Side-chain replacements in a nanobody against a cupin domain protein

The target is a cupin type-2 domain-containing protein from Burkholderiaceae. Its site combines the N-terminal segment, a short strand, neighbouring loops and a stretch near the C-terminus. All structures and binding changes here are computed, and none was measured experimentally.

Target: MLIQWDDLPQGSAPRPGMSRKTVCGEQMSAMWVETSPATVFDGRLHHHPHEQMLLVIDGTVSVQIEDDVVHAEPGQLVYFRPMSRHAVVGVGPQGARYYELSAPARIDQLPGWVAGSALRY

Starting nanobody: QVQLQESGGGLVQAGGSLRLSCAASGRTFSIIAMGWFRQAPGKEREFVATILRYGGFAYYTDSVKGRFTISRDNAKNTVYLQMNSLKPDDTAVYYCAALAVFDYETNTYSQKYYWGQGTQVTVSS

The predicted pose of the binder on its target:
């Protein structure tokens, strides 16, 4: 089936200038993220047991993984091992659009289904 | 349509244990998670625990971590909640819930919760 992002609700607690929508399948999930350059990131590292990938579609995304910071360009993929400490720490001057893919599915990203978060700090 | 049937509630003294069960029937193939919510009199329904159908990953509300364990039997479409070290504050009606994210009849993505009738848990001091 084809997923239409416009038909899906916003995820919980989006930051100003940010849109986040999540689709959960049986074993994995995808989150579509759109940010403006005005979006403020707190830089607070988190971890979770989910394996994760971040794929940049437009703009640039700066990601901290443990002690390293990487700057991802369109078409590049950032990989997060289970339980790695990480965060998106910034976006480029034009903002960014990117996917976050997770396995197992991040049902905690769905609005109104699970109270709380899988994120640990 | 999905139907959920809870069992295992009852009266128990503080410090005691109960095990809740919930069996799903009907069109269960779109279920990706099952779990438990609870509602005390005069309060809103609150999340307790959920477990994914695949991968065994579980989520818990903070007040039950270390005391409650959710588990599943996918062959029976059944979820269990083992409740240990029960406290009077755990007194509530416990509702089974199932999360379905597909409608395979219409070939569309949907996000639906299904609910059981509830089972009473009463913890006396």
């Amino acid at each position: 089936m084809l997923i239409q992002w416009d038909d899906l609700p916003q995820g919980s607690a989006p930051r100003p200038g940010m849109s986040r929508k999540t689709v959960c399948g049986e074993q994995m999930s995808a989150m579509w993220v759109e940010t403006s350059p005005a979006t403020v990131f707190d830089g607070r590292l988190h971890h979770h047991p989910h394996e994760q990938m971040l794929l940049v579609i437009d703009g640039t995304v700066s990601v901290q993984i443990e002690d390293d910071v990487v700057h991802a360009e369109p078409g590049q993929l950032v990989y997060f091992r289970p339980m790695s400490r990480h965060a998106v720490v910034g976006v480029g001057p034009q903002g960014a659009r990117y996917y976050e893919l997770s396995a197992p599915a991040r049902i905690d990203q769905l609005p109104g289904w699970v109270a709380g978060s899988a994120l640990r700090y | 349509q999905v139907q959920l049937q809870e069992s295992g509630g009852g009266l128990v003294q503080a410090g005691g244990s109960l095990r809740l069960s919930c069996a799903a029937s009907g069109r269960t193939f779109s279920i990706i998670a099952m779990g438990w919510f609870r509602q005390a009199p005069g309060k809103e329904r609150e999340f307790v625990a959920t477990i994914l159908r695949y991968g065994g990953f579980a989520y818990y509300t903070d007040s039950v971590k270390g005391r409650f364990t959710i588990s599943r039997d996918n062959a029976k479409n059944t979820v269990y909640l083992q409740m240990n070290s029960l406290k009077p504050d755990d007194t509530a009606v416990y509702y089974c819930a199932a999360l379905a994210v597909f409608d395979y009849e219409t070939n569309t993505y949907s996000q639906k919760y299904y609910w059981g009738q509830g089972t009473q848990v009463t913890v006396s001091s």

Numbering is sequential along each chain rather than by an antibody scheme. Replaced residues are always the binder's, and the residues they contact are the target's. Each mutant is compared with the baseline, the best design up to that point.

(1) The first mutant has valine in place of Thr50, phenylalanine for Tyr54, glutamine for Leu99 and leucine for Phe102. In the baseline, CDR3's Leu99 lies against target Ile107 and Trp113, and Phe102 against Met1 and Gly25. The set seems unfavorable to predicted binding. Gln99 loses Ile107 and Leu102 loses Gly25, and this thinner packing may outweigh Val50's closer contact with Ile107 and Trp113.

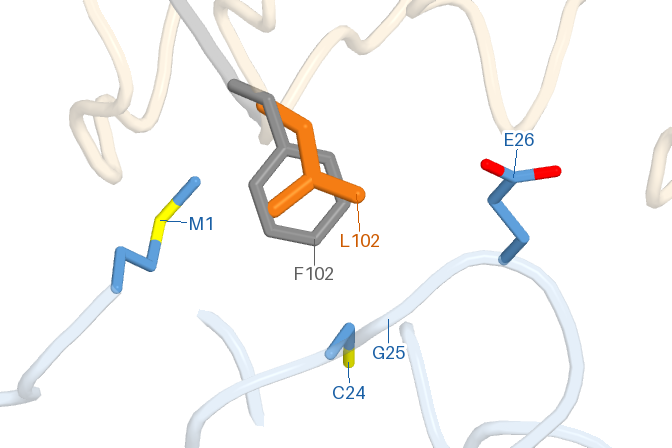
Leucine in place of Phe102 near target Met1, Gly25 and Glu26, with the old side chain gray, the new orange and the target blue. In every panel, a dashed line is a polar contact in that particular model; the text counts only contacts that most of the models share.

(2) Leucine goes in place of CDR2's Phe57, which covers target Pro49, His50 and Pro104, and threonine in place of Val101, which grazes Cys24. The pair is predicted to make the nanobody bind better and enters the baseline. Leu57 keeps the same partners, while Thr101 hydrogen-bonds to the Cys24 backbone. That bond, which valine's side chain cannot form, plausibly explains the gain.

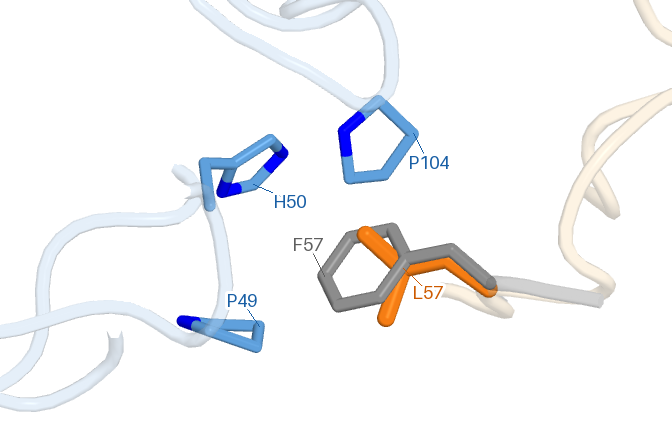
Leucine in place of Phe57, with target Pro49, His50 and Pro104.

(3) This mutant has histidine in place of Ile32, aspartate for Thr50, tryptophan for Leu52 and lysine for Tyr104. The old residues respectively touch target Cys24, hydrogen-bond to Trp113, contact Pro104 and Ile107, and hydrogen-bond to Glu26. The computed effect is strongly affinity-reducing. Lys104 forms a salt bridge with Glu26 and Trp52 reaches more residues, but the Trp113 bond disappears. Binder Leu57 also loses His50 and Pro104, suggesting that the bulky tryptophan displaces CDR2.

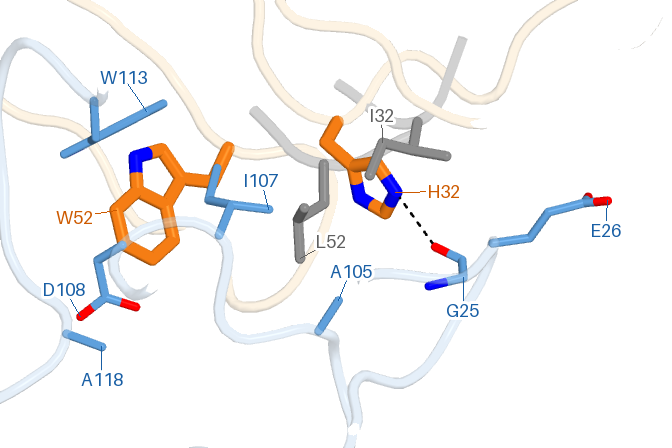
Tryptophan in place of Leu52 and histidine in place of Ile32, with target Gly25, Glu26, Ile107 and Trp113.

(4) Glycine goes in place of Ile32, phenylalanine in place of Leu99 and leucine in place of Asp103. Ile32 touches target Cys24, Leu99 meets Ile107, Leu110 and Trp113, and Asp103 grazes Met1. The combination appears highly unfavorable to modelled binding. Gly32 gives up Cys24. Phe99 keeps leucine's partners, but binder Phe37 and Thr50 lose their Trp113 interactions, perhaps through crowding.

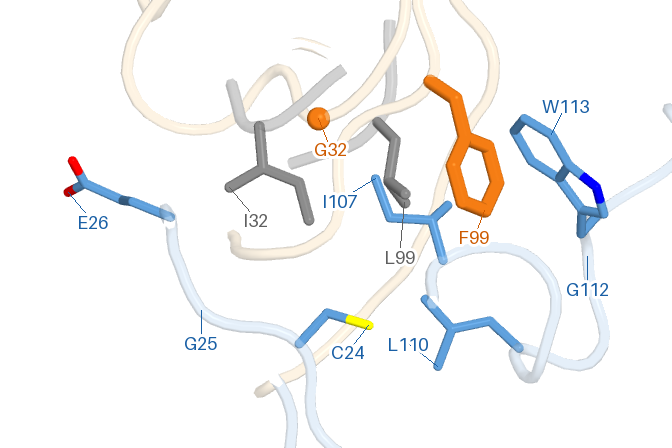
Phenylalanine in place of Leu99 and glycine in place of Ile32, with target Cys24, Ile107, Leu110 and Trp113.

(5) The mutant carries lysine in place of Tyr54, serine for Gly55, isoleucine for Gln111 and valine for Tyr113. Tyr54 rests on target Glu26 and Gln27, while Gln111 and Tyr113 hydrogen-bond to the backbone at Thr22 and Pro111. The nanobody is expected to bind about as before, and the baseline stands. Both bonds vanish, possibly offset by a salt bridge from Lys54 to Glu26 and by Ser55 touching Pro104. Val113 still contacts target Trp113.

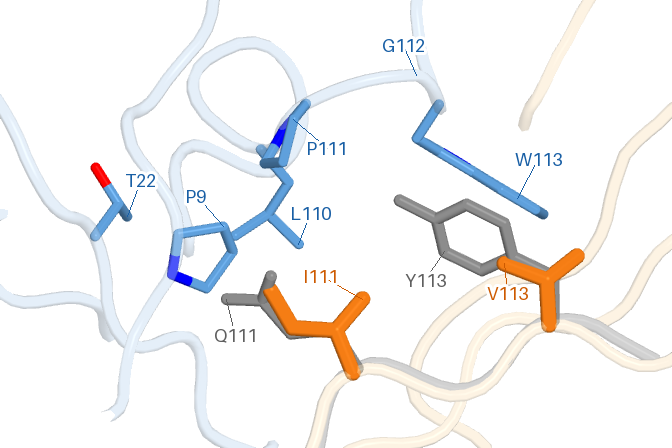
Isoleucine in place of Gln111 and valine in place of Tyr113, with target Pro9, Thr22, Pro111 and Trp113.

(6) Glutamate goes in place of Tyr54, with isoleucine for Tyr104, glycine for Asn107 and aspartate for Thr108. Both tyrosines engage target Glu26, and the other two lie near Met1. The prediction is reduced affinity. Neither Glu54 nor Ile104 contacts Glu26, and binder Tyr109 loses its bond to the Cys24 backbone. An acidic target residue probably disfavors another acid nearby and the loss of a hydrogen-bond donor.

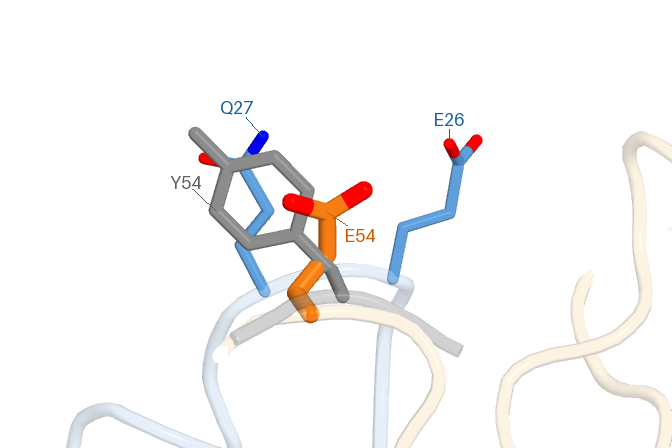
Glutamate in place of Tyr54, with target Glu26 and Gln27.

(7) This mutant has isoleucine in place of Leu52, serine for Tyr54, valine for Ala97 and alanine for Leu99. Leu52 contacts target Pro104 and Ile107, Tyr54 touches Glu26 and Gln27, and Ala97 and Leu99 both meet Trp113. The set looks unfavorable to computed binding. Ile52 loses Pro104, Ser54 loses Glu26, and neither Val97 nor Ala99 holds a steady contact, likely leaving the hydrophobic patch underfilled.

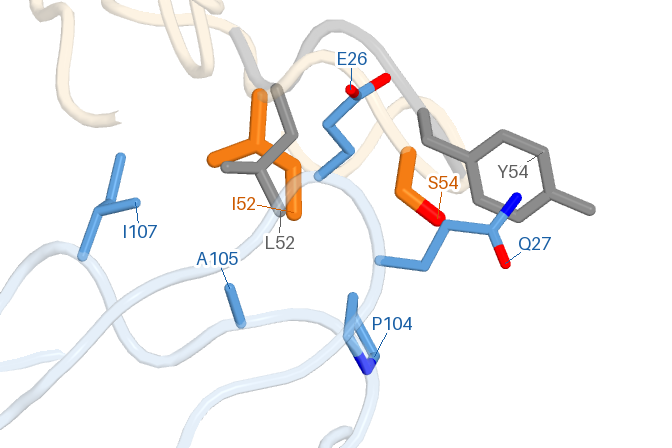
Isoleucine in place of Leu52 and serine in place of Tyr54, with target Glu26, Gln27, Pro104 and Ile107.

(8) Isoleucine goes in place of Leu99, the partner of target Ile107, Leu110 and Trp113. Glycine replaces Asp103 and arginine replaces Thr108, both at the fringe by Met1. The nanobody is predicted to bind far worse. Ile99 retains only Trp113, suggesting that shape matters as well as hydrophobicity. Arg108 pairs with target Asp7, but binder Thr101 and Tyr104 lose their hydrogen bonds.

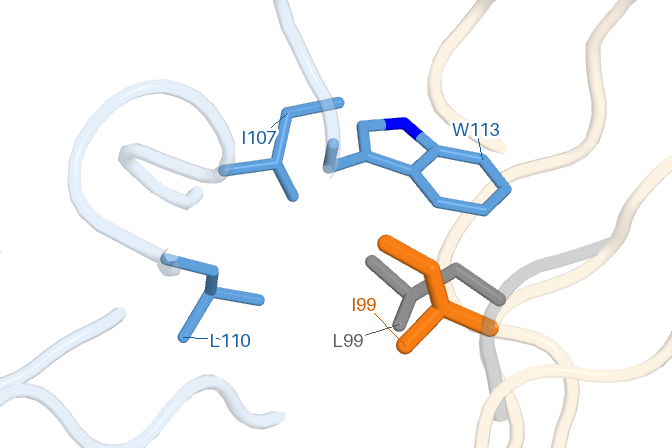
Isoleucine in place of Leu99, with target Ile107, Leu110 and Trp113.

(9) The mutant has lysine in place of Tyr54 (by target Glu26 and Gln27), phenylalanine for Leu57 (by Pro49, His50 and Pro104) and isoleucine for Gln111 (bonded to Thr22). The modelled effect is roughly affinity-neutral, and none is retained. Lys54 and Phe57 keep the same partners, while Ile111 trades its bond for contact with Pro9. Position 57 apparently accepts either hydrophobic residue, pointing to Thr101 as the likelier contributor in mutant 2.

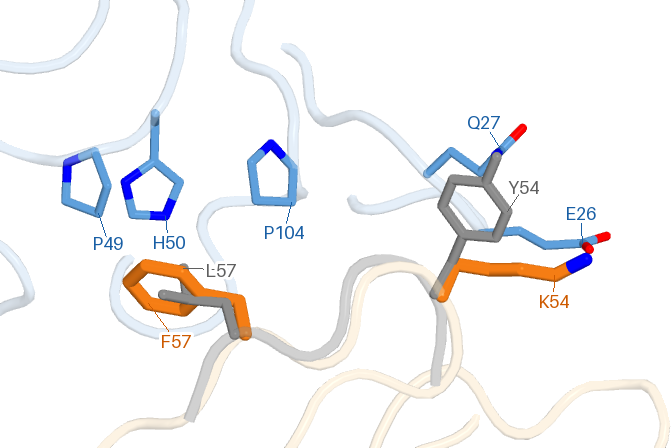
Phenylalanine in place of Leu57 and lysine in place of Tyr54, with target Glu26, Gln27, Pro49, His50 and Pro104.

(10) Tryptophan goes in place of Leu99 and methionine in place of Tyr113, both of which lie against target Trp113. The pair seems very unfavorable to predicted binding. Trp99 loses Ile107 and Leu110, Met113 makes no lasting contact, and binder Phe37 and Thr50 lose their Trp113 interactions. The large indole may not fit the space that leucine fills.

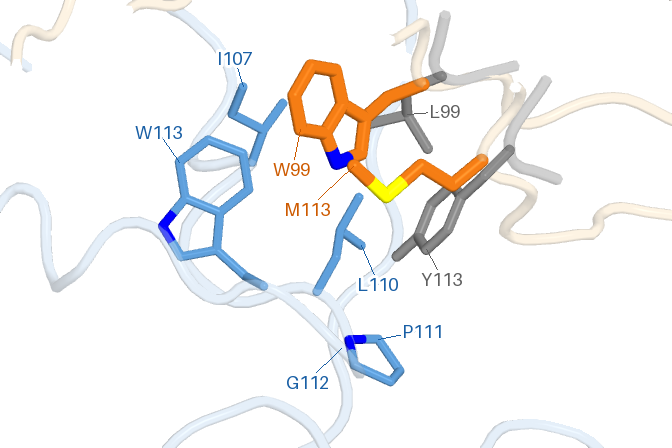
Tryptophan in place of Leu99 and methionine in place of Tyr113, with target Ile107, Leu110 and Trp113.

(11) Leucine goes in place of Ile32, which touches target Cys24. Phenylalanine replaces each of Leu52, Leu57 and Leu99, which together cover the surface around Pro104 and Ile107. The nanobody is expected to bind much worse. No reliable bound arrangement emerges, so crowding by the added rings is only a conjecture.

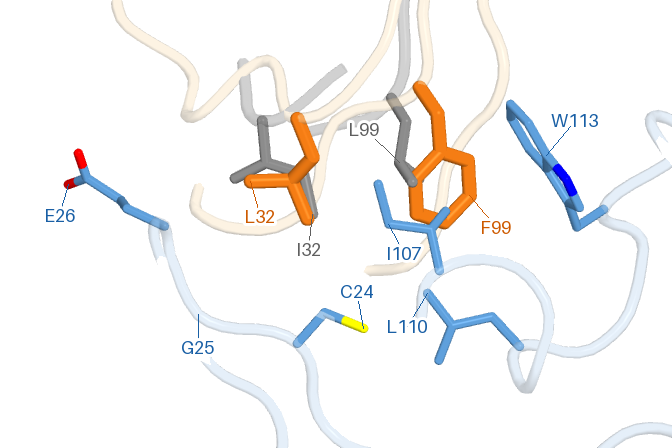
Leucine in place of Ile32 and phenylalanine in place of Leu99, with target Cys24, Ile107, Leu110 and Trp113.

(12) This mutant has tyrosine in place of Asp103, lysine for Tyr104 and glycine for Tyr113. Asp103 grazes target Met1, Tyr104 bonds to Glu26, and Tyr113 engages Pro111 and Trp113. Computed affinity falls sharply. Tyr103 rests on Met1, but Lys104 finds no stable partner and Gly113 scarcely reaches Trp113. Weakening two separate parts of the interface probably accounts for the drop.

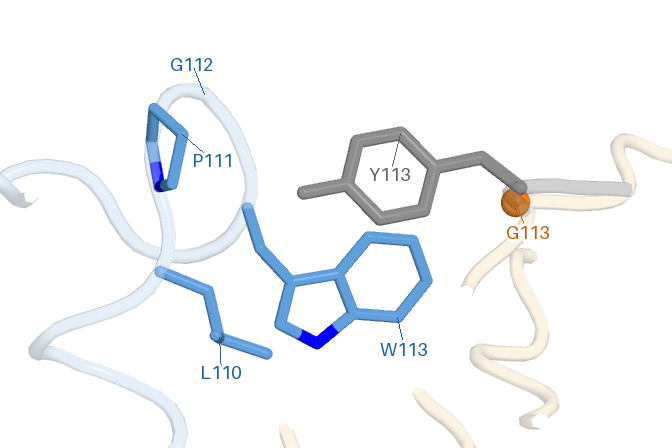
Glycine in place of Tyr113, with target Pro111, Gly112 and Trp113.

(13) Serine goes in place of Gly55, with aspartate for Tyr59 and phenylalanine for Tyr113. Gly55 has no steady partner, Tyr59 bonds to target His50 and touches Ile107, Asp108 and Ala118, and Tyr113 engages Pro111 and Trp113. The set appears favorable to predicted binding, and all three are carried forward. Ser55 meets Pro104, Phe113 covers Gly112 and Trp113, and Asp59 forms a salt bridge with Arg120. The charge pair may more than repay tyrosine's lost contacts, although its effect is not isolated.

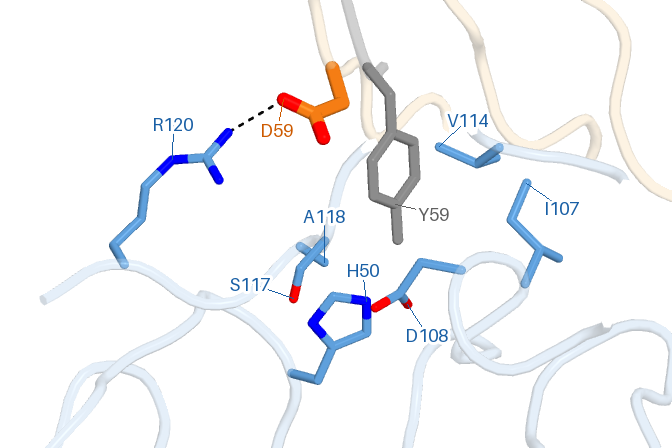
Aspartate in place of Tyr59, with target His50, Ile107, Asp108 and Arg120.

(14) Tyrosine goes in place of Leu99, which meets target Ile107, Leu110 and Trp113. Histidine goes in place of Tyr109, which covers Ile3, Leu8 and Val23 and bonds to the Cys24 backbone. The nanobody is modelled as binding far worse. Tyr99 keeps only Leu110, and the shorter His109 keeps its packing but loses the bond. Either loss could be responsible.

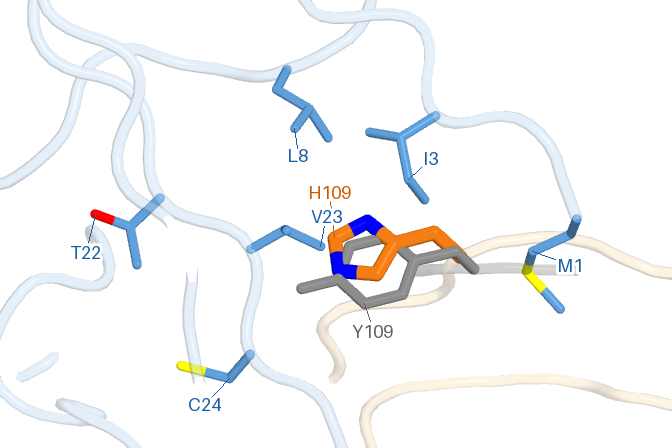
Histidine in place of Tyr109, with target Ile3, Leu8, Val23 and Cys24.

(15) The mutant has arginine in place of Gly35, leucine for Ala97 and asparagine for Phe102. Only Phe102 has a steady partner, target Met1. The predicted effect is strongly affinity-reducing. The complex cannot be placed with confidence, so contacts offer no explanation, though enlarging two small residues might disturb the nanobody's own packing.

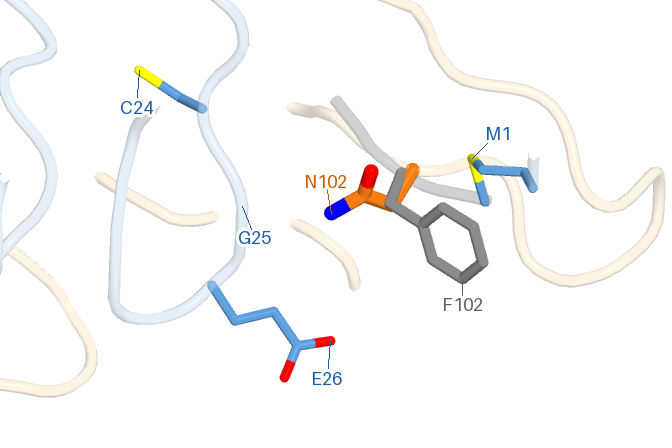
Asparagine in place of Phe102, with target Met1, Cys24, Gly25 and Glu26.

(16) Arginine goes in place of Ser30, with histidine for Tyr54, glycine for Asn107 and isoleucine for Gln111. Ser30 has no steady contact, Tyr54 touches target Glu26, Asn107 touches Met1, and Gln111 engages Thr22 and Leu110. The set seems favorable to computed binding and joins the baseline. His54 hydrogen-bonds to Gln27 and Ile111 lies against Leu110 and Pro111, while Arg30 and Gly107 make little or no contact. The new bond and nonpolar packing are plausible causes, though Ile111 also appears in two neutral mutants.

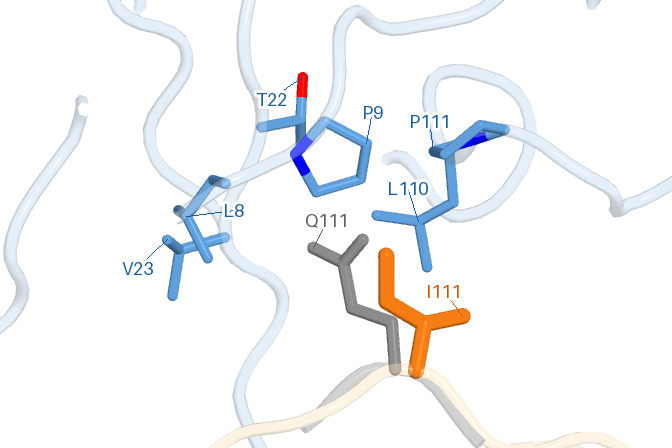
Isoleucine in place of Gln111, with target Thr22, Leu110 and Pro111.

(17) This mutant has valine in place of Asp59, tyrosine for Phe102, proline for Tyr104 and serine for Thr108. Asp59 pairs with target Arg120, Tyr104 bonds to Glu26, and Phe102 now spans Met1, Ile3, Val23, Cys24 and Gly25. The nanobody is predicted to bind much worse. The salt bridge and hydrogen bond disappear, and Tyr102 keeps only Met1. Its hydroxyl may suit this largely nonpolar patch poorly, or proline may reshape the loop.

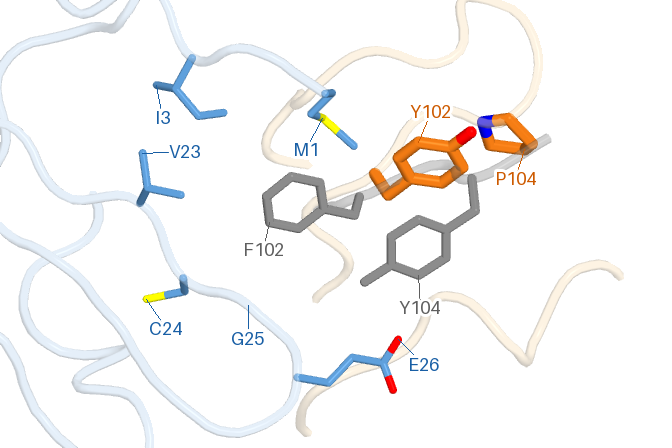
Tyrosine in place of Phe102 and proline in place of Tyr104, with target Met1, Ile3, Val23 and Glu26.

(18) Phenylalanine goes in place of Leu57, with leucine for Phe102, glycine for Tyr104 and proline for Gly107. Leu57 covers target Pro49, His50 and Pro104, Phe102 fills the patch around Val23, and Tyr104 bonds to Glu26. Expected affinity drops steeply. Phe57 keeps the same partners, but Leu102 disengages, the Glu26 bond goes, and binder His54 and Thr101 lose their hydrogen bonds. The CDR3 replacements are therefore the likelier cause.

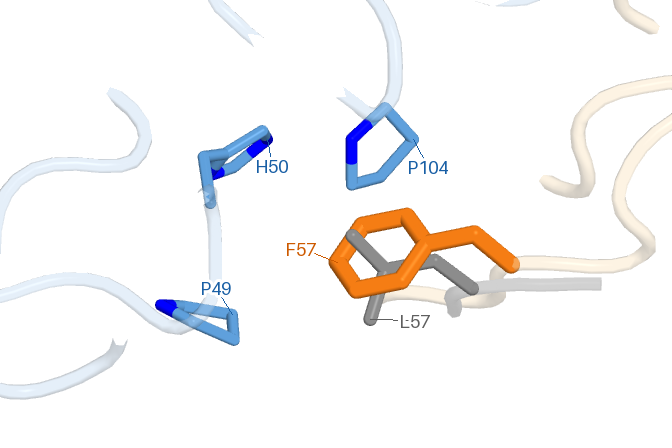
Phenylalanine in place of Leu57, with target Pro49, His50 and Pro104.

The best design is mutant 16, which also carries the replacements of mutants 2 and 13. It is predicted to bind far better than the starting nanobody, with a confidently modelled interface.

Final nanobody: QVQLQESGGGLVQAGGSLRLSCAASGRTFRIIAMGWFRQAPGKEREFVATILRHSGLADYTDSVKGRFTISRDNAKNTVYLQMNSLKPDDTAVYYCAALATFDYETGTYSIKFYWGQGTQVTVSS

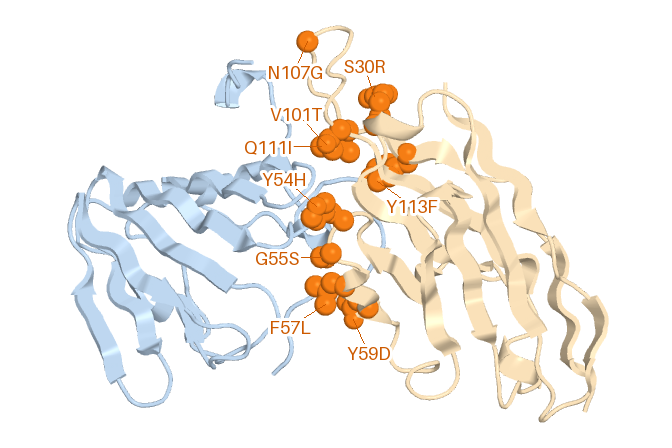
The final complex, with the target pale blue, the binder pale orange and side chains that differ from the start as orange spheres.

Because every mutant combines replacements, preferences at single positions remain inferences. The predictions favor hydrophobic coverage of two target patches. Against Ile107, Leu110 and Trp113, they favor binder Leu99, flanked by Leu52 and Phe113. Against Met1, Ile3, Leu8 and Val23, they favor the rings of Phe102 and Tyr109.

Around these patches, they favor hydrogen bonds from binder Thr101 and Tyr109 to the target's Cys24 backbone, from Tyr104 to Glu26 and from His54 to Gln27, plus an acid at position 59 facing Arg120. Binder position 57 accepts leucine or phenylalanine, and position 111 accepts isoleucine.

The predictions argue against replacing binder Leu99, Phe102 or Tyr104, since every mutant that does so fares worse. They also disfavor bulky rings at position 52, an acid at 54, glycine at 113, and new salt bridges gained at the cost of existing packing and hydrogen bonds across the site.